Designing a nanobody against the MJ0042 family finger-like domain of Variovorax

Let's begin with a phenylalanine. It sits on a helix of our target, the MJ0042 family finger-like domain-containing protein from Variovorax, and its big greasy ring faces the binder. Around it are other greasy side chains, but also two glutamates on the same stretch of chain. So the site asks for two things at once: oily surface, and a few well-placed polar groups. The structures and the binding outcomes I describe all come from a structure prediction model; nothing here has been measured.

Here is the target: MALEKMLEVLRERLDVEKARDSQKAVWQAFWNEAQKESGKPIPCPFCFVHTNQVNRIIPLPNEGKVARGRCEVCRNEYRWPDADA

And here is the nanobody we start from, numbered straight along the chain: EVQLVESGGGLVEAGGSLRLSCVASGLTFSRADMAWFRQVPGQEREFVSHIYYIANYTYYADSVKGRFTISRDNAKNAMYLQMNELKPDDTAVYYCAARETSVYGPPRPEYYDFWGQGTQVTVSS

Backbone model:
Amino acid sequence: MALEKMLEVLRERLDVEKARDSQKAVWQAFWNEAQKESGKPIPCPFCFVHTNQVNRIIPLPNEGKVARGRCEVCRNEYRWPDADA
Amino acid sequence: EVQLVESGGGLVEAGGSLRLSCVASGLTFSRADMAWFRQVPGQEREFVSHIYYIANYTYYADSVKGRFTISRDNAKNAMYLQMNELKPDDTAVYYCAARETSVYGPPRPEYYDFWGQGTQVTVSS
């Protein structure tokens, strides 16, 4: 649930940033691989589209039932529902 | 024990081409990220190119984009750097680097666990 909502928000950001289909597929591969390990890094869609770097989003404290993260490089914030409360 | 051995360096005129190789042993190559760095005496190691095992995704320093191509052959435990349109500023010792843990972030030398001994590339004008 929370991971599904996070993925939705980040994939929407790829669209907002005008990612090509090939870029979306590669970004998705990094997302999928990250899910296989504890402490999974979350790839920043903004950095991926605009710099071709695979940079990670650092989690921030929730604001109530809203989860947050910020990219450690571009510092964009991302927000998604944390429905696992 | 992990070993990385570079080869293919040499002397070449400006505008020429070289192909570097890095052969790895002692690691699970198909799950390793691989990179090339280079160093001029008196300077810190400079990132050149990276290939992630994920999607075989490649990333290049701006100074080499369009001229250099990184590739890998998992069957041979080898990584390559094809260097075209070489310039005197490309003169350096080139190092192969590897890591077995996914690290997302800018490519910094501190993120690589294993290093080769280097191969000299000299580009004359």
């Amino acid at each position: 649930m929370a991971l599904e909502k996070m993925l939705e928000v980040l994939r929407e950001r790829l669209d907002v940033e005008k990612a090509r289909d090939s870029q979306k597929a590669v970004w998705q591969a990094f997302w999928n691989e990250a899910q296989k390990e504890s402490g999974k890094p979350i790839p920043c869609p903004f950095c991926f589209v605009h710099t071709n770097q695979v940079n990670r989003i650092i989690p921030l404290p929730n604001e109530g039932k809203v989860a947050r993260g910020r990219c450690e490089v571009c510092r964009n914030e991302y927000r998604w529902p944390d429905a696992d409360a | 024990e992990v070993q990385l051995v570079e080869s293919g360096g040499g002397l070449v005129e400006a505008g020429g081409s070289l192909r570097l190789s890095c052969v790895a042993s002692g690691l699970t190559f198909s799950r390793a990220d691989m990179a090339w760095f280079r160093q001029v005496p008196g300077q810190e190691r400079e990132f050149v190119s990276h290939i992630y095992y994920i999607a075989n995704y490649t990333y290049y320093a701006d100074s080499v984009k369009g001229r250099f191509t990184i590739s890998r052959d998992n069957a041979k435990n080898a990584m390559y750097l094809q260097m075209n349109e070489l310039k005197p500023d490309d003169t350096a010792v080139y190092y192969c680097a590897a890591r077995e843990t996914s690290v997302y972030g800018p490519p910094r030398p501190e993120y690589y666990d294993f290093w080769g001994q280097g191969t000299q590339v000299t580009v004359s004008s």

That phenylalanine is F30. In the starting model, four binder side chains meet it: Y52, I54 and Y57 from the second binding loop, CDR2, and Y104 from the third, CDR3. Y57 also reaches V26, F48, N52 and V54 on the target. Around this core, binder R31 forms a salt bridge with target E33, binder Y53 hydrogen-bonds to E33, and binder Y59 hydrogen-bonds to target Q53. Binder G105 pairs backbone to backbone with target V54, and binder P106 rests on target V73. This is our first working design.

1. The first candidate carries one substitution in CDR2, I to P at position 54. Its consequence for complex formation with the target, as modelled: a large loss. In the working design, I54 lies against A29, F30 and E33 of the target. With proline the model finds no placement it trusts, so we can't list new contacts. My inference is that the smaller, more rigid proline fills this greasy spot poorly. The working design stays as it is.

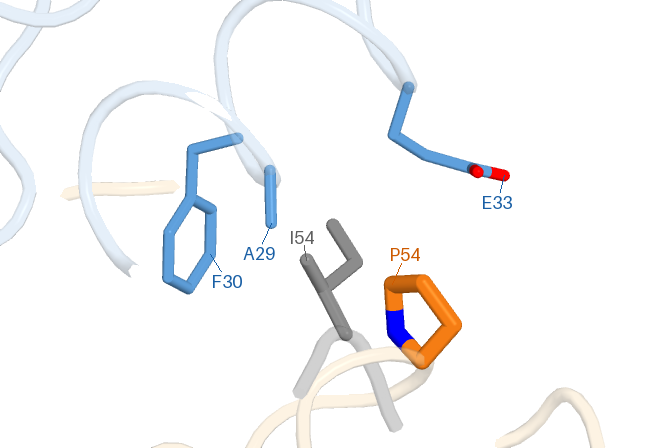
I to P at position 54, laid onto the earlier design's pose, with the old side chain in gray, the new one in orange and target residues A29, F30 and E33 in blue. Here and below, any dashes link polar atoms that lie close in one sampled model; some don't hold up in repeat predictions, and the text doesn't count them.

2. Same position, gentler change: I to L at position 54. Carrying it, the binder is probably weaker than the working design, by a clear margin. Again the model gives no placement reliable enough to read contacts from. Leucine is as oily as isoleucine and has the same number of atoms, but it branches differently. So shape, and not just greasiness, may matter beside A29, F30 and E33. Isoleucine stays.

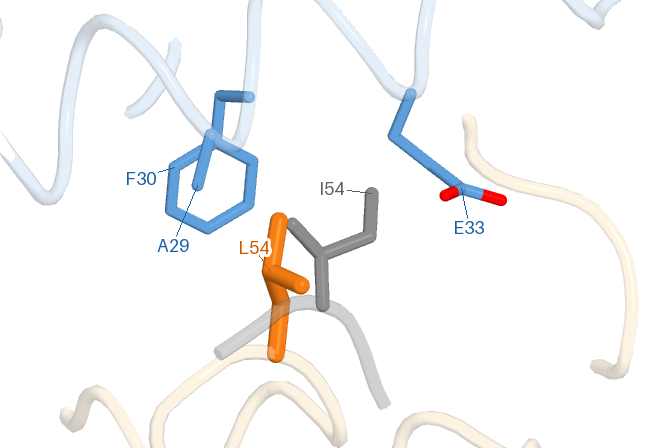
I to L at position 54, shown with target residues A29, F30 and E33.

3. Now two substitutions in CDR2: A to S at position 55 and Y to E at position 57. Binding after this pair is predicted to be much weaker. A55 has no steady contact to lose, whereas Y57 lies among V26, F30, F48, N52 and V54 and hydrogen-bonds to the backbone of N52. The new complex isn't reliably modelled. A negative charge among so many oily target residues is a plausible reason, though the pair was never split. Neither change is kept.

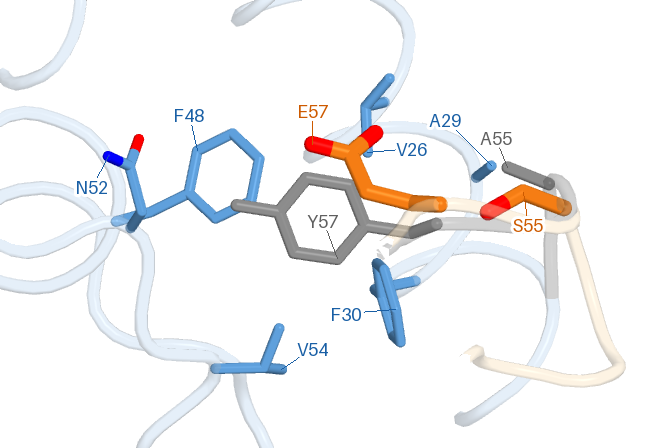
Y to E at position 57 with A to S at position 55, laid onto the earlier design's pose, near target residues V26, F30, F48 and V54.

4. The next candidate pairs Y to F at position 57 with Y in place of G at position 105, in CDR3. Basically, the pair pushes predicted binding sharply downward. Phenylalanine keeps the ring at 57 but has no hydroxyl for the hydrogen bond to the backbone of N52. At 105, a bulky side chain arrives where glycine pairs with the backbone of V54. Either could hurt, and with no dependable model of the complex we can't say which does. Both are dropped.

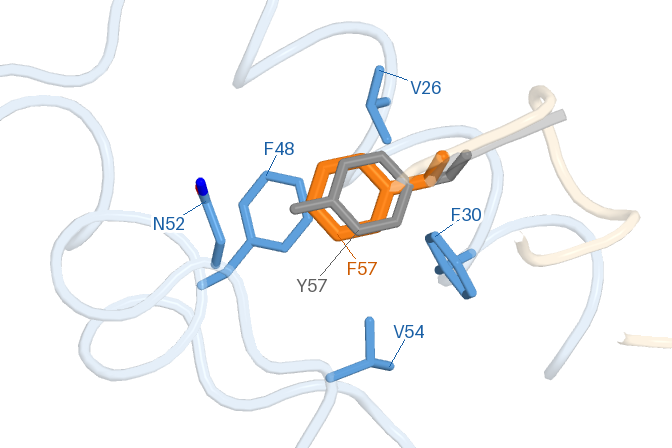
Y to F at position 57, shown with target residues V26, F30, F48, N52 and V54.

5. Position 57 again, now Y to H, together with S to P at position 102 in CDR3. The consequence for complex formation is a predicted gain, a clear one. H57 still touches V26, F30, F48 and N52 and still hydrogen-bonds to the backbone of N52, though it gives up V54. P102 now lies against target E37, where S102 had no steady contact. Y53, meanwhile, loosens its hold on E33. Histidine is a smaller ring that can still hydrogen-bond, which may be why it is tolerated, but the gain belongs to the pair. Both substitutions join the working design.

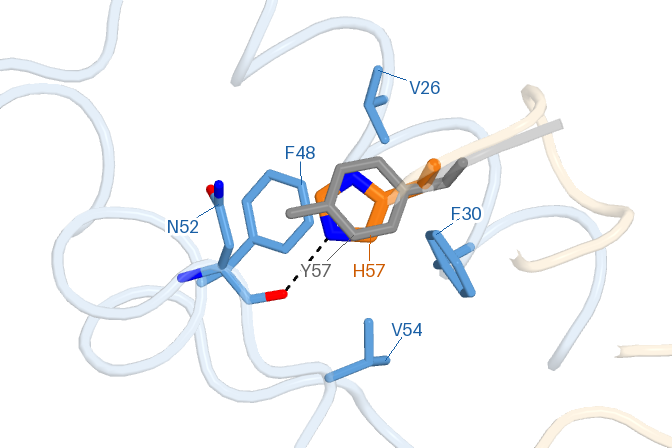
Y to H at position 57, shown with target residues V26, F30, F48, N52 and V54.

6. This candidate puts arginine at two places, Y to R at position 59 and Y to R at position 104. Carrying both, the binder is probably far weaker than the working design. Y59 had been resting on N52 and Q53, and Y104 on P41 and V54. Once the arginines are in, the model settles on no trustworthy arrangement. A likely reason is that two positive charges replace two aromatic rings, partly against oily surface. The tyrosines stay.

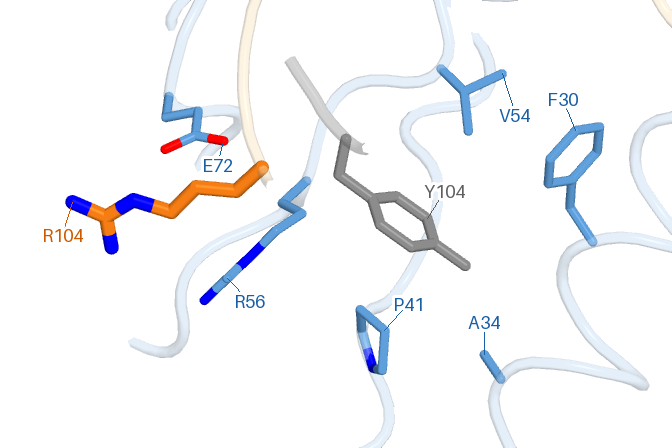
Y to R at position 104, laid onto the earlier design's pose, near target residues F30, A34, P41, V54 and R56.

7. Two neighbors in CDR2 change together: Y to W at position 52 and Y to F at position 53. Binding after this pair is predicted to be stronger, by a clear step. W52 meets the same two target residues as Y52 did, F30 and V54. F53 now rests against E33, which Y53 had only grazed. Tryptophan offers a larger aromatic surface to F30 and V54, so that may contribute, but we can't divide the credit. Both are carried forward.

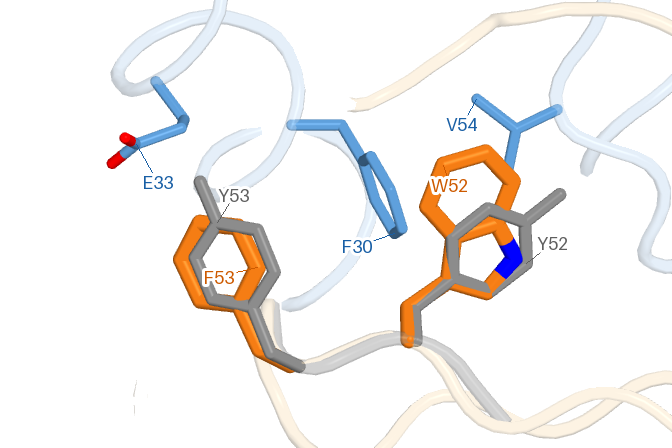
Y to W at position 52 and Y to F at position 53, shown with target residues F30, E33 and V54.

8. Here W goes back to Y at position 52, and Y becomes I at position 104. Basically, the combination pushes predicted binding steeply downward. Y52 keeps the contacts with F30 and V54. I104 still touches P41, P43, V54, N55 and R56, but it loses F30 altogether, including the hydrogen bond to F30's backbone. Isoleucine has neither ring nor hydroxyl, which would fit the loss. The working design keeps W52 and Y104.

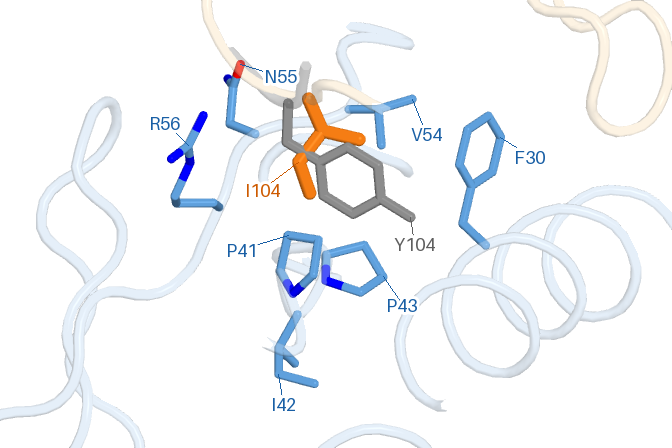
Y to I at position 104, shown with target residues F30, P41, P43, V54 and R56.

9. A single substitution in the first loop, CDR1: T to D at position 28. The consequence for complex formation, as modelled, is a large loss. Yet neither T28 nor D28 has a steady contact with the target. The one recorded change is that Y104 no longer rests on R56. That is too little to explain such a drop, so I'll leave it unexplained. T28 stays.

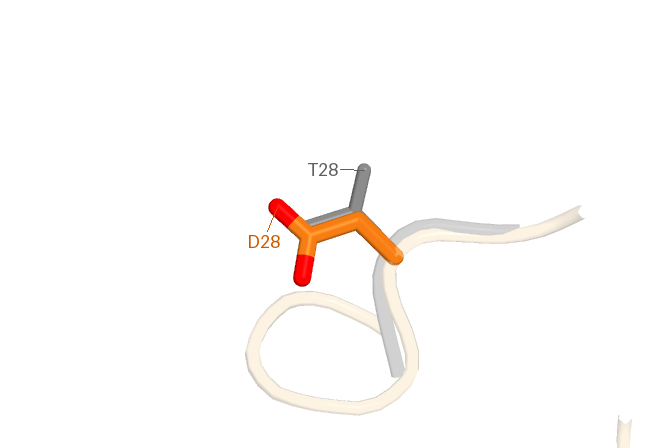
T to D at position 28, with the old binder laid onto the new pose and no target residue close enough to be drawn.

10. Next, T to R at position 58 in CDR2, with Y to L at position 104. Carrying both, the binder is probably much weaker than the working design. T58 only skims N52, while Y104 holds the F30 backbone by a hydrogen bond and covers F30, P41, P43, V54, N55 and R56. The complex can't be modelled with confidence. Leucine is oily but lacks tyrosine's ring and hydroxyl, a possible part of the story. Neither change is adopted.

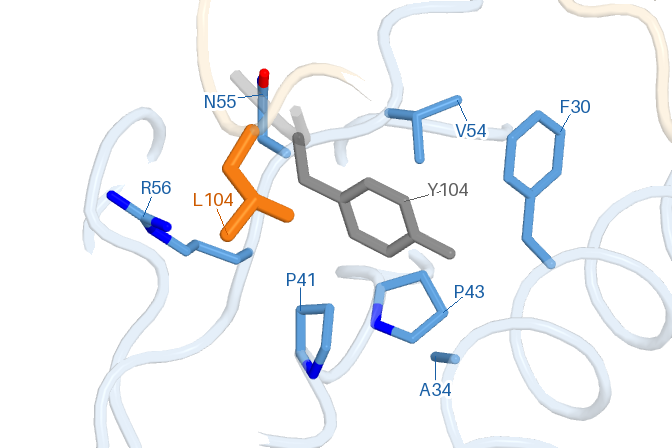
Y to L at position 104, laid onto the earlier design's pose, near target residues F30, P41, P43, V54 and R56.

11. One substitution in CDR3, away from the target: Y to N at position 111. Binding after it is predicted to be stronger, again by a clear step. Neither the tyrosine nor the asparagine has a steady contact with the target, so the interface doesn't tell us why. Because it is the only change, though, the predicted gain does belong to it. N111 enters the working design.

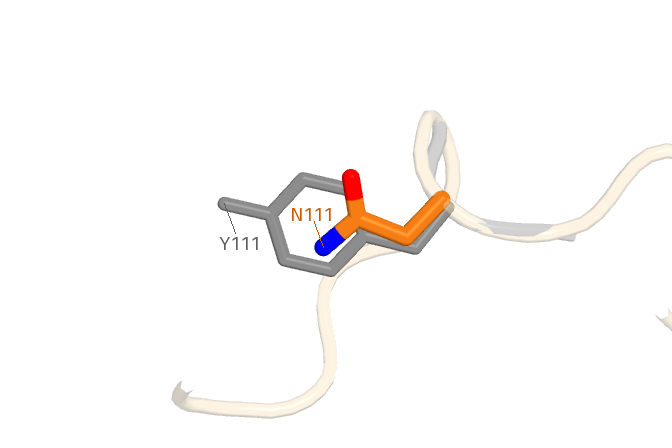
Y to N at position 111, with no target residue close enough to be drawn.

12. Now Y to S at position 59 and Y to W at position 104. Basically, the two together push predicted binding far downward. S59 merely brushes N52 and Q53, and the hydrogen bond to Q53 is gone. W104 still covers F30, A34, P41, V54 and R56 and even gains a hydrogen bond to E37, but it loses P43 and the hydrogen bond to F30's backbone. Serine is simply too small to replace tyrosine's reach, one likely factor. Both tyrosines stay.

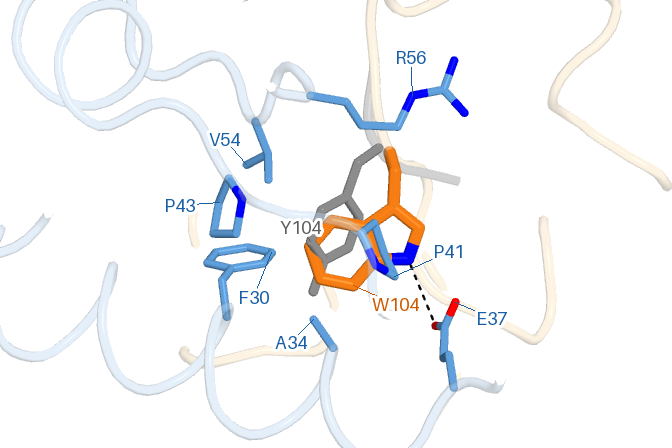
Y to W at position 104, shown with target residues F30, E37, P41, P43 and V54.

13. This candidate returns H to Y at position 57 and puts L in place of P at position 102. The consequence for complex formation: no real difference predicted. Y57 regains V54 and adds a hydrogen bond to the N52 side chain, while keeping the one to N52's backbone. L102 rests on E33 and E37, where P102 only grazes E37. So there are more contacts and no predicted benefit; perhaps an oily leucine gains little beside charged glutamates. The working design keeps H57 and P102.

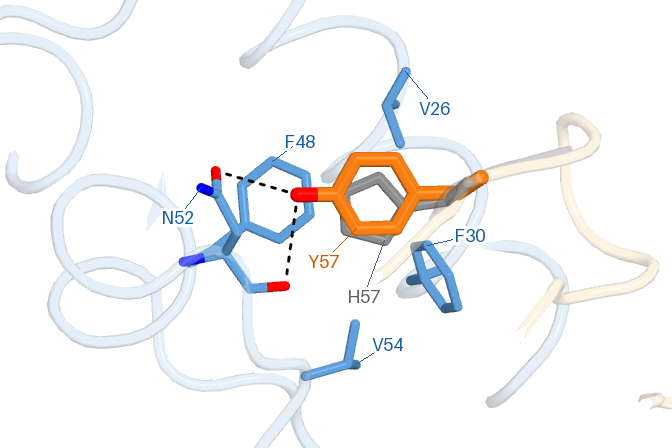
H to Y at position 57, shown with target residues V26, F30, F48, N52 and V54.

14. Two methionines: W to M at position 52 and Y to M at position 104. Carrying them, the binder is probably weaker than the working design, a clear loss but not a drastic one. M52 keeps F30 and drops V54. M104 reaches I42 but gives up F30, A34 and the hydrogen bond to F30's backbone. Methionine is oily but not aromatic, so less ring surface around F30 is a fair guess at the cause. The working design is unchanged.

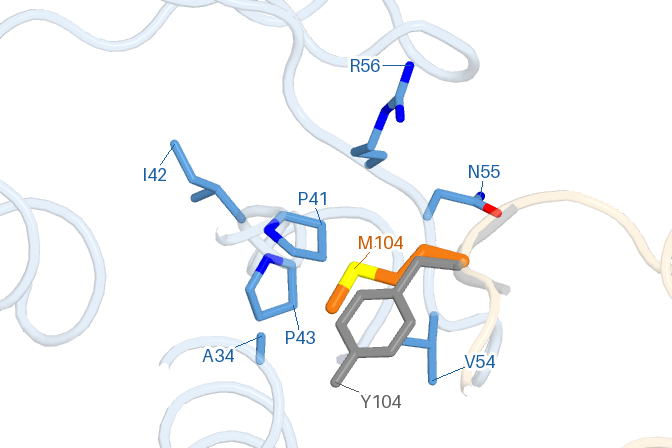
Y to M at position 104, shown with target residues A34, P41, I42, P43 and V54.

15. Y to V at position 59 comes with Y to R at position 104. Binding after this pair is predicted to be much weaker. V59 keeps N52 but loses Q53. R104 does find a partner, a salt bridge with E37, yet of Y104's broad contacts only V54 remains. It seems that one charge pairing doesn't make up for so much lost surface. Neither change is kept.

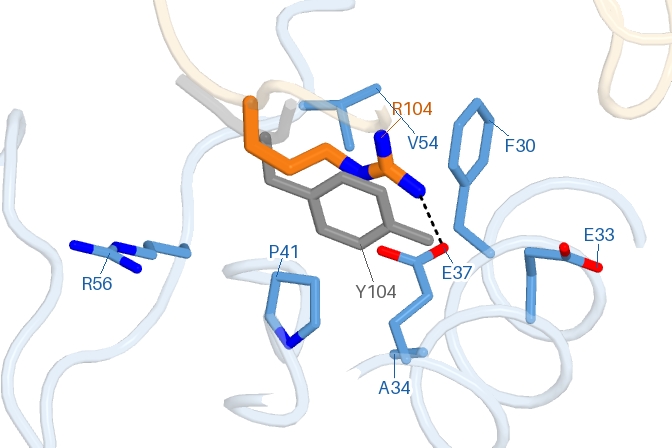
Y to R at position 104, shown with target residues F30, A34, E37, P41 and V54.

16. Arginine at 104 once more, this time alongside P to S at position 102. Basically, this pushes predicted binding a long way downward. P102 had little to lose, just a light touch on E37, while Y104 had its whole patch from F30 to R56. No dependable arrangement emerges, so whether R104 finds E37 here is unknown. Trading an aromatic ring for a charge remains the likelier problem. P102 and Y104 stay.

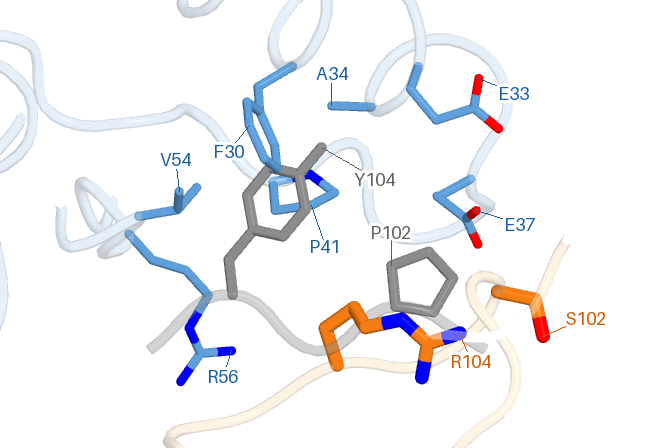
Y to R at position 104 and P to S at position 102, laid onto the earlier design's pose, near target residues F30, E37, P41 and V54.

17. A lone substitution in CDR3: G to T at position 105. The consequence for complex formation, as modelled, is a large loss. The backbone pairing with V54 disappears, and T105 finds no steady contact of its own. Nearby, Y104 loses its hydrogen bond to F30's backbone, and H57 swaps its bond to N52's backbone for one to the side chain. Glycine has no side chain, so the added bulk may be what disturbs this spot. G105 stays.

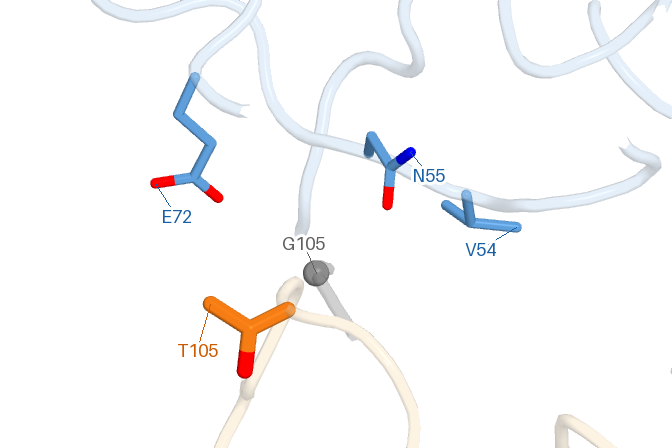
G to T at position 105, shown with target residues V54, N55 and E72.

18. Finally for this talk, F to V at position 53 with Y to L at position 104. Carrying both, the binder is probably far weaker than the working design. F53 rests on E33, and Y104 covers F30, A34, P41, P43, V54 and R56. The model can't place the new complex reliably. Both substitutions replace an aromatic ring with a smaller oily side chain, which may be the common thread. Neither is taken up.

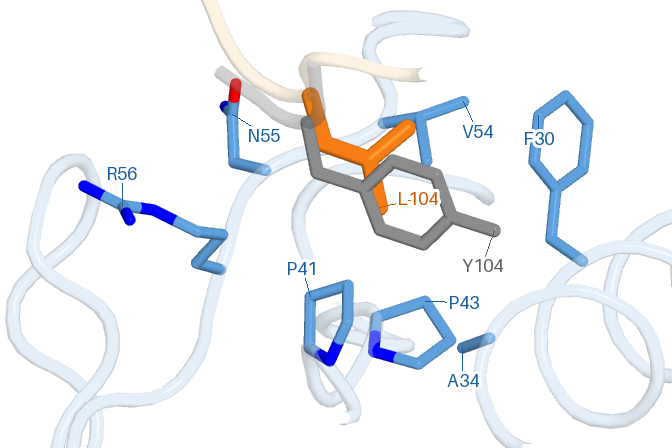
Y to L at position 104, laid onto the earlier design's pose, near target residues F30, A34, P41, P43 and V54.

So the best design overall is the one we reached with Y to N at position 111. It differs from the start by Y52W, Y53F, Y57H, S102P and Y111N, and it is predicted to bind far more strongly than the starting nanobody.

Its sequence: EVQLVESGGGLVEAGGSLRLSCVASGLTFSRADMAWFRQVPGQEREFVSHIWFIANHTYYADSVKGRFTISRDNAKNAMYLQMNELKPDDTAVYYCAARETPVYGPPRPENYDFWGQGTQVTVSS

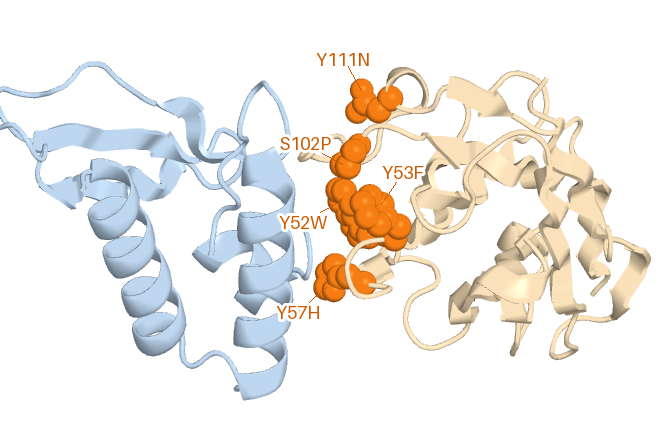
The whole final complex, with the target in pale blue, the binder in pale orange and the side chains that differ from the start as orange spheres.

What does this target want from a binder, then? Around F30 and V54, the predictions favor aromatic rings. At 104 they favor tyrosine: arginine, leucine, isoleucine, methionine and tryptophan all came out behind, although always with a second substitution alongside. Wherever the new contacts could be read, the hydrogen bond to F30's backbone was missing. At 52, tryptophan is favored over methionine or a return to tyrosine, again only in paired tests.

At 54, keep isoleucine; proline and leucine each fell short on their own. At 57, the predictions favor a ring that can hydrogen-bond to the backbone of N52. Histidine and tyrosine both serve, while phenylalanine and glutamate appeared only in losing pairs. At 59, tyrosine looks best for reaching N52 and Q53, but its replacements always came with a change at 104. At 53, phenylalanine against E33 is the favored choice, with the same caution.

At 105, keep glycine: threonine alone cost a great deal, and tyrosine was part of a losing pair. Position 102, near E37, looks more forgiving, since proline and leucine belong to designs that rank about level. The salt bridge from R31 to E33 and the contact of P106 with V73 run through to the final model, but neither residue was ever varied, so their worth is untested.

Above all, the predictions advise against trading the ring at 104 for a charge, even one that can pair with E37, and against adding bulk at 105. And look beyond the contacts: aspartate at 28 hurt and asparagine at 111 helped, each without touching the target.